The surface this antibody Fv covers on its target, a YcfA family protein from Bacteroidota, takes in the end of a helix, neighboring strands and their adjoining loops. All structures and binding effects described here are computed predictions, not measurements.

Target sequence: MNLSPKNLIKILEQHGFIFKRSKGSHHLYFNPITNKTVIVPVHGGKDMKKGTFLAVLKQAGIDKTILD

Starting antibody: VH: EVQLVQSGAEVKKPGESLKISCKGSGYIFTNSFFGWVRQMPGKGLEWMGIIFLGLAAARYSPSFQGQVTISADKSISTAYLQWSSLKASDTAMYYCARLPVDYEIGQWFEYWGQGTLVTVSS VL: QSVLTQPPSVSGAPGQRVTISCTGSSSNIGAGEGVHWYQQLPGTAPKLLIYGNDERPSGVPDRFSGSKSGTSASLAITGLQSEDEADYYCQSEDFKNNVLVFGGGTKLTVL

Predicted structure:
Amino acid sequence: MNLSPKNLIKILEQHGFIFKRSKGSHHLYFNPITNKTVIVPVHGGKDMKKGTFLAVLKQAGIDKTILD
Amino acid sequence: EVQLVQSGAEVKKPGESLKISCKGSGYIFTNSFFGWVRQMPGKGLEWMGIIFLGLAAARYSPSFQGQVTISADKSISTAYLQWSSLKASDTAMYYCARLPVDYEIGQWFEYWGQGTLVTVSS
Amino acid sequence: QSVLTQPPSVSGAPGQRVTISCTGSSSNIGAGEGVHWYQQLPGTAPKLLIYGNDERPSGVPDRFSGSKSGTSASLAITGLQSEDEADYYCQSEDFKNNVLVFGGGTKLTVL
């Protein structure tokens, strides 16, 4: 499983999320269809913990089965 | 060059159904947002809703929620606007537009289709 | 009734400067997102003129400019030409209602 912030951002964009802003290591993404905002933690491009990656998908309303 | 081509003018009677289309060409990608705008005769512009082409997921203006259906077919880069039962008050010009979205700038109507005139009369 | 208020009409002579106002509230223009402007020539679709308060898309002459202050925005047209005769609409987002809103429109007449 690719746990990079890059991969998470790609998945978010494929689901209608767009970049909103960054504040430090927190990159905010917004979906104009669902009006949802999610936070992607980006720590020097390091891979995310699996739990954090899946929590962002859940907050975004994206089914984790897309990772299969 | 990005182009949006809408289906032709329609003359309908009250109670009839209608589905009009907006086909994107040029460099249209499935991650695009399309919007629908109504302009009643002699009146201004009214936002009806927005759709994400990639998932055909739509959000409606409260003024149009439940009155129209916005849908899409990403395989042909086409968005649709549909009525199940037209009213005379639906007589208007309908525009589609491609909407960029940016957190600082917001949402705006970058490219517009030529419009589809819908006339509903008995 | 439009949430964004524009004068119904403005006029100017060729070569002059005109401005078109767009007055909103703290829930839309005042909330910090951009104001956008559209030109609609008679019998045609609207065309993007200004986005993000003051940005011009490619192909729009620099005699068109936009600005925003507080809860109001303004479109300025300098060196007025007869082909500028059109309807002009401002547009923003209303955060209170999560809707995109257009101003009521302003008819520009070139004298």
């Amino acid at each position: 499983m690719n746990l990079s912030p890059k991969n998470l951002i790609k998945i978010l964009e494929q689901h209608g999320f767009i970049f909103k802003r960054s504040k430090g290591s927190h990159h905010l993404y917004f979906n104009p269809i669902t009006n949802k905002t999610v936070i992607v933690p980006v720590h020097g491009g390091k891979d995310m913990k699996k739990g954090t990656f899946l929590a962002v998908l859940k907050q975004a309303g994206i089914d984790k089965t897309i990772l299969d | 060059e990005v182009q949006l081509v809408q289906s032709g003018a329609e003359v309908k009677k009250p109670g009839e159904s209608l589905k009009i289309s907006c086909k994107g060409s040029g460099y249209i990608f499935t991650n695009s947002f399309f919007g629908w705008v109504r302009q009643m005769p002699g009146k201004g512009l009214e936002w009806m809703g927005i759709i994400f082409l990639g998932l055909a997921a739509a959000r409606y203006s409260p003024s149009f929620q439940g009155q129209v259906t916005i849908s899409a077919d990403k395989s042909i880069s086409t968005a649709y606007l549909q009525w199940s039962s037209l009213k005379a008050s639906d007589t208007a010009m309908y525009y589609c537009a491609r909407l960029p979205v940016d957190y600082e700038i917001g949402q705006w109507f970058e490219y517009w289709g030529q419009g589809t005139l819908v006339t509903v009369s008995s | 009734q439009s949430v964004l208020t524009q004068p119904p009409s403005v006029s100017g002579a060729p070569g002059q400067r005109v401005t078109i106002s767009c007055t909103g509230s703290s829930s839309n223009i005042g909330a910090g997102e951009g104001v956008h402007w559209y030109q609609q020539l008679p019998g045609t679709a609207p065309k993007l003129l200004i986005y993000g308060n003051d940005e011009r898309p490619s192909g729009v002459p620099d005699r068109f400019s936009g600005s925003k202050s507080g809860t109001s925005a303004s479109l300025a047209i300098t060196g007025l030409q007869s082909e500028d005769e059109a309807d002009y609409y401002c547009q923003s987002e209303d955060f209170k209602n999560n809707v995109l809103v257009f101003g009521g429109g302003t008819k520009l007449t070139v004298l």

Numbering is sequential along each chain. At the start, heavy-chain Phe33, Ile50, Phe52 and Arg59 gather around target Ile33, with Arg59 also hydrogen bonding to the backbone of target Pro32. Heavy-chain Phe52 and Leu55 cover the helix end at target His15, while heavy-chain Tyr103 lies against target Lys20 and Arg21. Each mutant is built on, and compared with, the best design so far, called the baseline.

Q: What does heavy-chain Val101Pro do to the strength of the complex?

A: It is predicted to strengthen it, and the swap is kept. Valine in this CDR-H3 position rests on target Ile18 and Pro32, whereas proline only grazes Ile18. The gains come elsewhere: heavy-chain Tyr103 meets target Ile18 and forms a backbone-to-backbone hydrogen bond with Phe19, and heavy-chain Ile50 reaches target Pro32. Proline restricts the backbone, so it may hold the loop in a shape that pairs with the target strand.

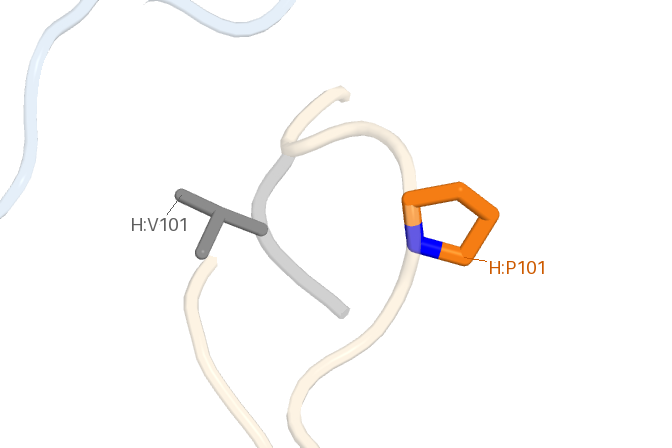
Heavy-chain Val101Pro, with the old side chain gray and the new one orange; target residues, blue in close-ups, are too distant to appear here. Only one of the repeated predictions is pictured each time, with dashes for its possible hydrogen bonds; the text goes by what most predictions agree on, which may be fewer bonds.

Q: How does heavy-chain Phe33Ile + Ala58Leu + Arg59Lys + light-chain Asn98Ser change affinity for the target?

A: Predicted affinity falls sharply, so the baseline stays. Heavy-chain Phe33 spans target Gly16, Ile18, Pro32 and Ile33, a nonpolar patch that a smaller, branched isoleucine may cover poorly. The baseline's Arg59 holds the target's Pro32 backbone, while its Ala58 and Asn98 only brush the target. The mutant has no reliable modelled placement, and no single swap can be blamed.

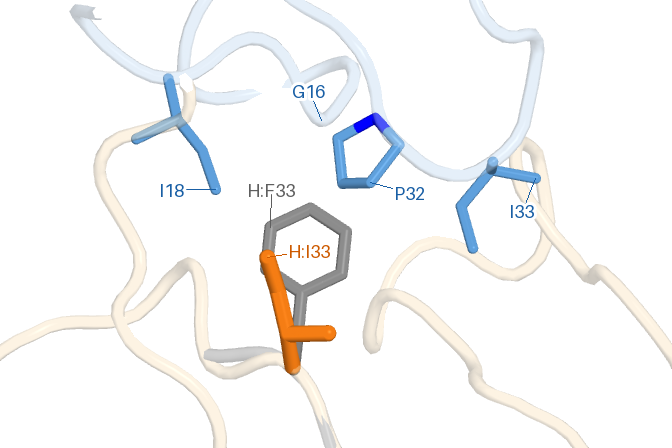
Heavy-chain Phe33Ile, overlaid on the baseline pose beside target Gly16, Ile18, Pro32 and Ile33.

Q: Does heavy-chain Phe33Tyr + Phe52Tyr + Asp102Thr + Tyr103His bring about stronger binding than the baseline's?

A: No, predicted binding weakens, and the swaps are dropped. In the baseline, heavy-chain Phe33 and Phe52 share target Gly16 and Ile33, Asp102 makes only glancing contact, and Tyr103 lies on target Ile18, Lys20 and Phe30. Making these rings more polar could raise the cost of burying them, but the mutant's position is too uncertain to confirm that.

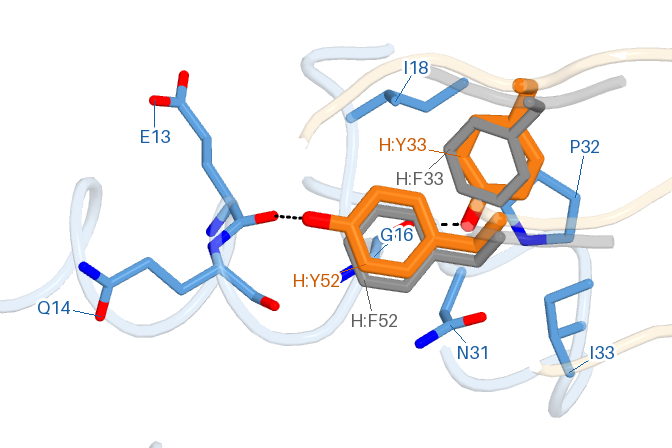
Heavy-chain Phe52Tyr + Phe33Tyr among target residues including Gln14, Gly16, Pro32 and Ile33.

Q: In which direction does heavy-chain Ile50Arg + Phe52Ala + Leu55Tyr + Arg59Gly push binding?

A: Steeply downward in the prediction, and the baseline stands. Arginine brings a charge where isoleucine meets target Pro32 and Ile33, and alanine removes the ring covering target Gln14, His15 and Gly16. Tyrosine adds bulk beside His15, and glycine deletes the side chain that bonds to the Pro32 backbone. Any of these could hurt, and no dependable structure emerges to separate them.

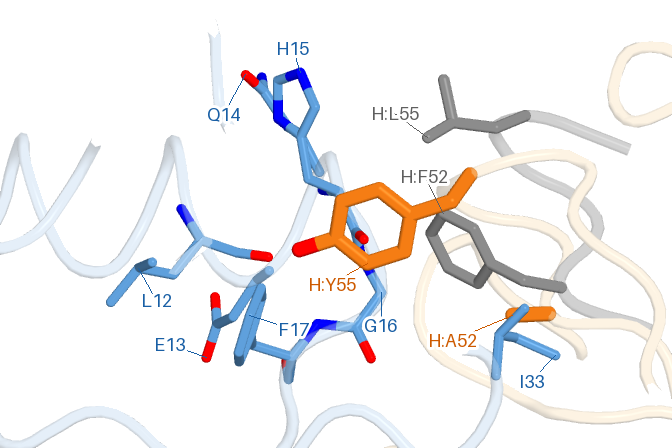
Heavy-chain Phe52Ala + Leu55Tyr, overlaid on the baseline pose near target Gln14, His15, Gly16 and Ile33.

Q: What does heavy-chain Phe33Met + Glu104Asp do to the strength of the complex?

A: It greatly weakens the modelled complex, and neither swap is kept. Methionine puts a flexible chain in place of the flat ring over target Gly16 and Pro32, and aspartate shortens a side chain that leans on target Phe19. Loss of the ring is a plausible cause, though the swaps come together and the mutant's contacts cannot be assigned.

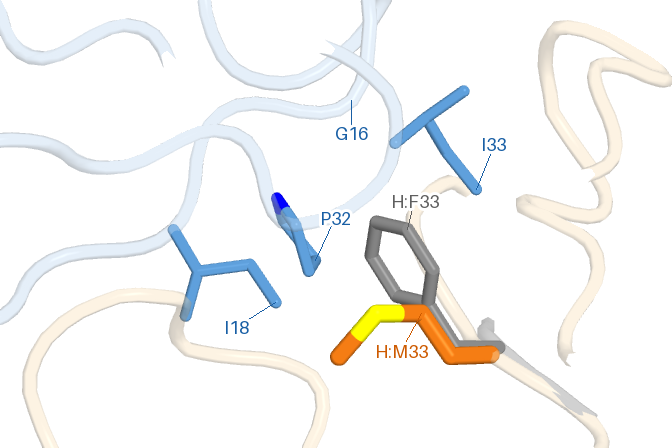
Heavy-chain Phe33Met, overlaid on the baseline pose with target Gly16, Ile18, Pro32 and Ile33.

Q: How does heavy-chain Phe33Tyr + Ile50Leu + Asp102Leu + Glu104Asp change affinity for the target?

A: It is expected to raise it, and this mutant becomes the baseline. Tyrosine keeps a ring on target Gly16, Pro32 and Ile33, giving up Ile18 but hydrogen bonding to the Gly16 backbone. Heavy-chain Leu50 retains isoleucine's contacts, heavy-chain Ala57 now meets target Ile33, and the new Leu102 and Asp104 only skim the strand. No swap earns sole credit, but Glu104Asp is tolerable here, which casts more suspicion on the earlier methionine.

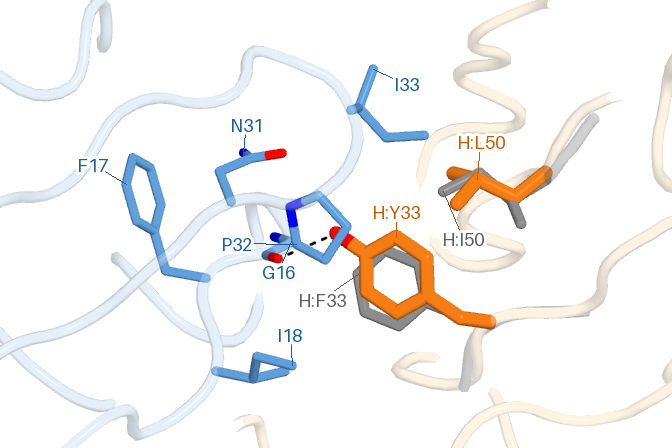
Heavy-chain Phe33Tyr + Ile50Leu beside target Gly16, Ile18, Pro32 and Ile33.

Q: Does heavy-chain Tyr33Met bring about stronger binding than the baseline's?

A: No, computed binding is far weaker, so tyrosine stays. Methionine offers neither the ring that covers target Gly16, Pro32 and Ile33 nor a hydroxyl for the Gly16 backbone, and the antibody no longer settles into a clear position. Because this swap comes alone, it suggests that hydrophobicity is insufficient here and that a broad, rigid face matters.

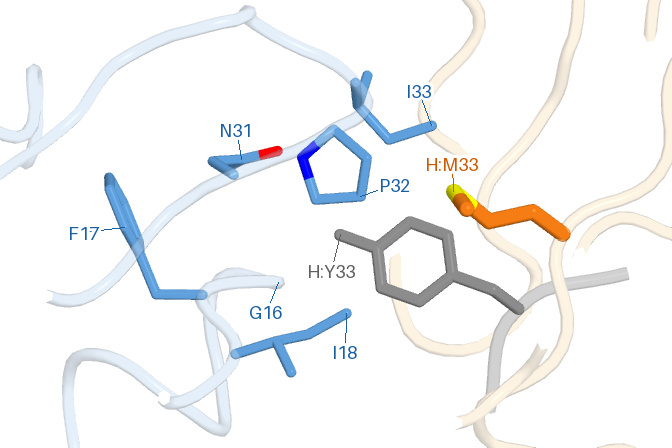
Heavy-chain Tyr33Met facing target Gly16, Ile18, Pro32 and Ile33.

Q: In which direction does heavy-chain Asn31Ile + Tyr33Phe + Arg59Trp + Asp104Ser push binding?

A: Far downward, by prediction, and the mutant is set aside. The baseline's Asn31 and Asp104 sit at the fringe of the interface. Phenylalanine gives up the hydrogen bond to target Gly16 but keeps a ring, while bulky tryptophan may fail to reproduce arginine's bond to target Pro32. With no trustworthy structure for the mutant, the cause remains open.

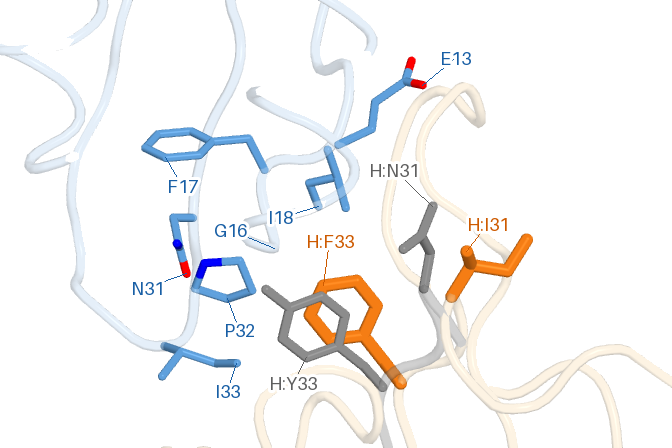
Heavy-chain Tyr33Phe + Asn31Ile near target Glu13, Gly16, Pro32 and Ile33.

Q: What does heavy-chain Tyr33Lys + Arg59Tyr + Gln107Tyr + light-chain Glu33Asp do to the strength of the complex?

A: It is predicted to weaken it severely, and nothing carries forward. All the replaced heavy-chain residues contact target Pro32, and light-chain Glu33 forms a salt bridge with target Arg21. Lysine puts a charge where a ring covers nonpolar surface, which seems unfavorable, but the mutant's arrangement is unresolved and the other swaps may contribute.

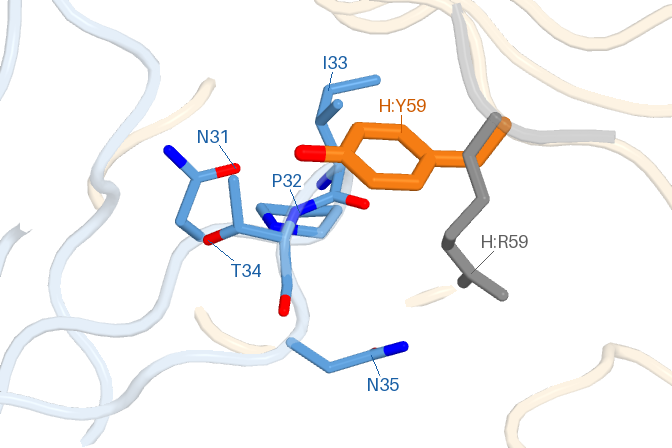
Heavy-chain Arg59Tyr, overlaid on the baseline pose along target Asn31 through Asn35.

Q: How does heavy-chain Gln107Leu change affinity for the target?

A: Predicted affinity rises, and leucine joins the baseline. Both side chains sit against target Pro32, so the partner is the same while the chemistry changes. Proline's hydrocarbon ring offers nothing to glutamine's amide, and a nonpolar leucine probably matches it better.

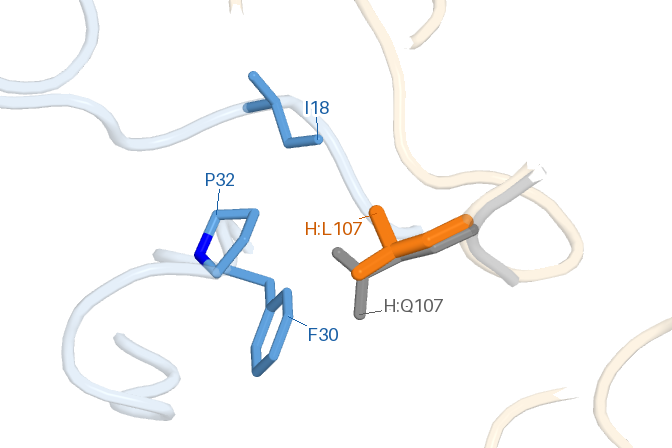
Heavy-chain Gln107Leu with target Ile18, Phe30 and Pro32.

Q: Does heavy-chain Arg59Lys bring about stronger binding than the baseline's?

A: No; modelled binding roughly matches the baseline, which keeps arginine. Lysine preserves the hydrogen bonds to the target's Pro32 backbone and Asn35, along with the contact at Ile33. Light-chain Asn98 settles against target Asn35 while heavy-chain Leu50 leaves target Pro32. Either long, positively charged donor seems to serve, so this swap alone is unlikely to explain the earlier loss that included it.

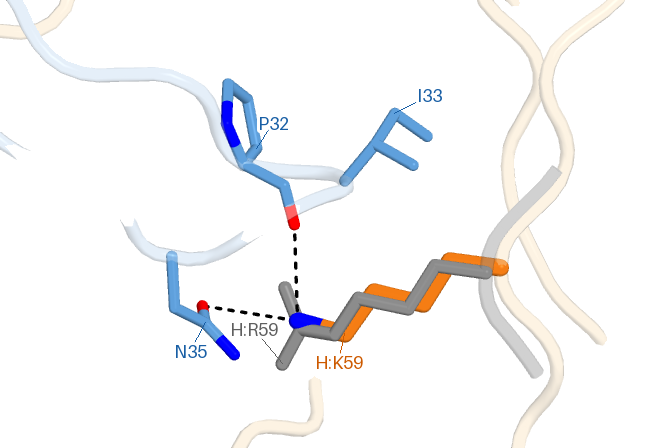
Heavy-chain Arg59Lys beside target Pro32, Ile33 and Asn35.

Q: In which direction does heavy-chain Leu107Val push binding?

A: Sharply downward in the prediction, so leucine remains. Valine loses target Pro32 and finds no lasting partner. Heavy-chain Leu50 also parts from target Pro32 and Ile33, and the light-chain salt bridge to target Arg21 disappears. New contacts from heavy-chain Tyr33 to target Ile18 and Asn31 do not compensate. The position appears to need reach, which both glutamine and leucine supply.

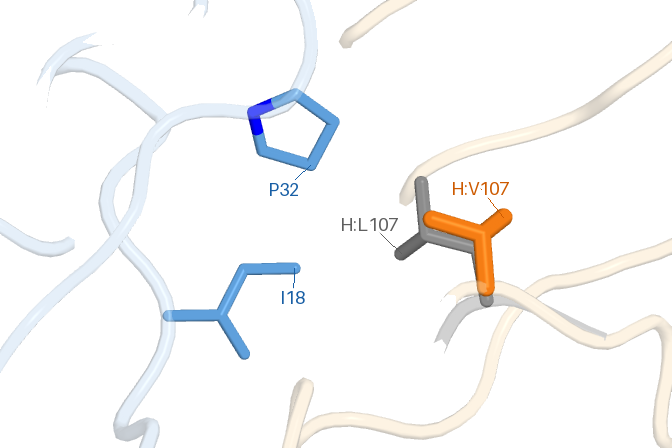
Heavy-chain Leu107Val with target Ile18 and Pro32.

Q: What does heavy-chain Asn31Arg + Phe52Asn + Tyr103Val + light-chain Asn53Asp do to the strength of the complex?

A: The computed complex is much weaker, and the baseline holds. Heavy-chain Asn52 meets target Ile33 but abandons Gln14, His15 and Gly16, which phenylalanine covers. Heavy-chain Val103 still touches target Ile18, Lys20 and Phe30, but a backbone hydrogen bond with Lys20 replaces the pairing with Phe19. Light-chain position 53 stays out of contact.

There are gains too: heavy-chain Arg31 reaches target Glu13, heavy-chain Tyr33 and Leu107 pick up target Ile18 and Phe30 respectively, and light-chain Glu33 forms a salt bridge with target Lys20. The lost aromatic surface may outweigh all of these, though no swap is isolated.

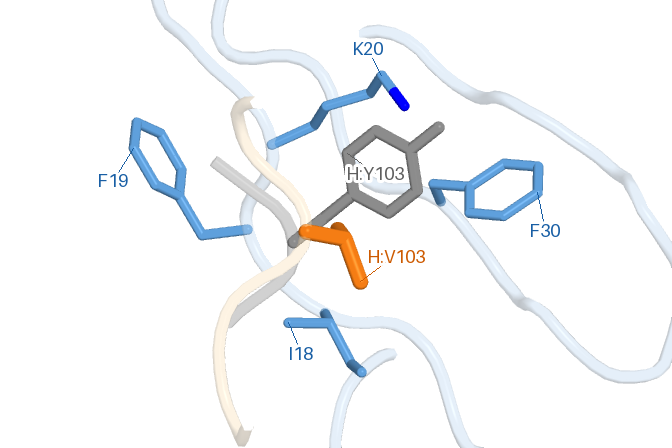
Heavy-chain Tyr103Val among target Ile18, Phe19, Lys20 and Phe30.

Q: How does light-chain Asn98Glu change affinity for the target?

A: It is expected to leave it about unchanged, and asparagine stays. Both residues merely graze target Asn35. At this edge of the interface, the added charge probably remains in water, where it costs and contributes little.

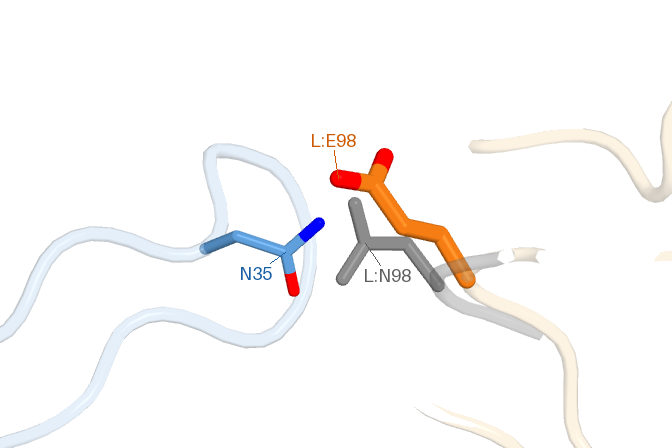
Light-chain Asn98Glu near target Asn35.

Q: Does heavy-chain Leu50Tyr bring about stronger binding than the baseline's?

A: No, predicted binding weakens, and leucine is retained. Tyrosine keeps the contacts with target Pro32 and Ile33 and adds a hydrogen bond to the Pro32 backbone. However, heavy-chain Arg59 loses its own bond to that backbone, heavy-chain Leu107 comes off Pro32, and the salt bridge to target Arg21 breaks. The larger ring seems to gain its bond by displacing its neighbors.

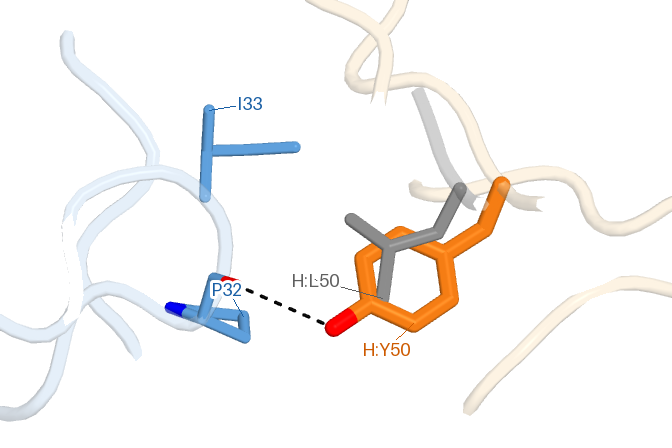
Heavy-chain Leu50Tyr against target Pro32 and Ile33.

Q: In which direction does light-chain Glu33Asn push binding?

A: Nowhere much; predicted binding stays put, and so does the baseline. Glutamate's salt bridge with target Arg21 is lost, and asparagine makes no persistent contact in its place. The bridge therefore seems to be worth little, perhaps because water competes for both charges. Its loss is unlikely to account for the declines with heavy-chain Leu107Val or Leu50Tyr.

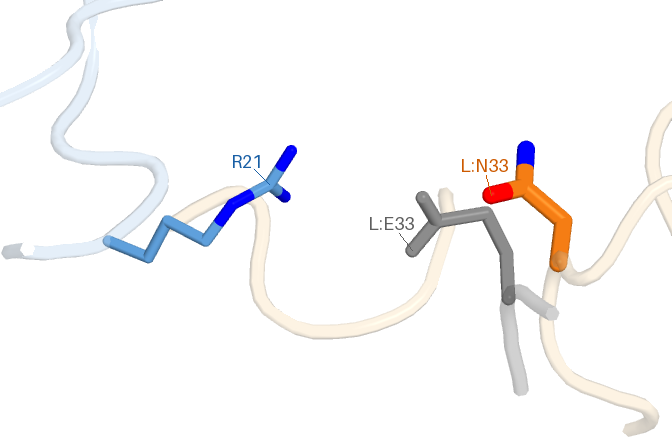
Light-chain Glu33Asn with target Arg21.

Q: What does heavy-chain Tyr33Phe + Leu102Thr do to the strength of the complex?

A: It strengthens the modelled complex, and both swaps are kept. Phenylalanine gives up the hydrogen bond to target Gly16 but regains Ile18 while still covering Gly16, Pro32 and Ile33. Threonine, like leucine, only brushes target Ile18 and Phe19, and its polarity may suit such a lightly engaged position. Either swap could supply the gain, but the Gly16 hydrogen bond appears dispensable.

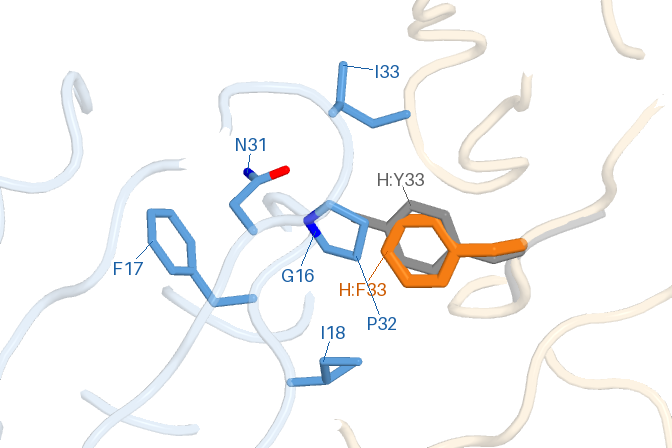
Heavy-chain Tyr33Phe beside target Gly16, Ile18, Pro32 and Ile33.

This mutant is the best design overall and is predicted to bind far better than the starting antibody. Its net swaps are heavy-chain Ile50Leu + Val101Pro + Asp102Thr + Glu104Asp + Gln107Leu.

Final antibody: VH: EVQLVQSGAEVKKPGESLKISCKGSGYIFTNSFFGWVRQMPGKGLEWMGLIFLGLAAARYSPSFQGQVTISADKSISTAYLQWSSLKASDTAMYYCARLPPTYDIGLWFEYWGQGTLVTVSS VL: QSVLTQPPSVSGAPGQRVTISCTGSSSNIGAGEGVHWYQQLPGTAPKLLIYGNDERPSGVPDRFSGSKSGTSASLAITGLQSEDEADYYCQSEDFKNNVLVFGGGTKLTVL

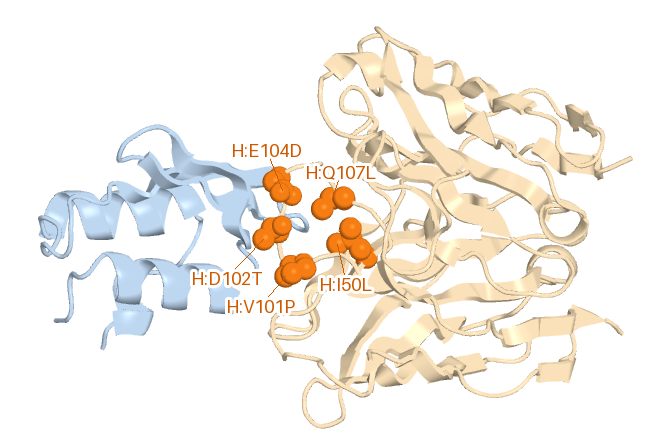
The whole final complex, with the target pale blue, the antibody pale orange and side chains that differ from the start as orange spheres.

The predictions favor a binder that wraps target Pro32 and Ile33 in well-fitted nonpolar side chains. On the heavy chain, that means phenylalanine or tyrosine at position 33, leucine or isoleucine at 50, and leucine at 107. A long donor at heavy-chain 59, arginine or lysine, adds hydrogen bonds to the target's Pro32 backbone and Asn35.

Around this core, the favored designs keep heavy-chain Phe52 and Leu55 on the helix end and heavy-chain Tyr103 across target Ile18, Lys20 and Phe30, although none of these is tested alone. Proline at heavy-chain 101 appears to support backbone pairing with target Phe19. Light-chain positions 33 and 98 each tolerate a polar replacement.

The heavy-chain changes to avoid are losing the ring at 33, shortening 107 to valine and crowding 50 with tyrosine. Against this target, the predictions favor shape and reach around Pro32 over an extra hydrogen bond or a salt bridge at the rim.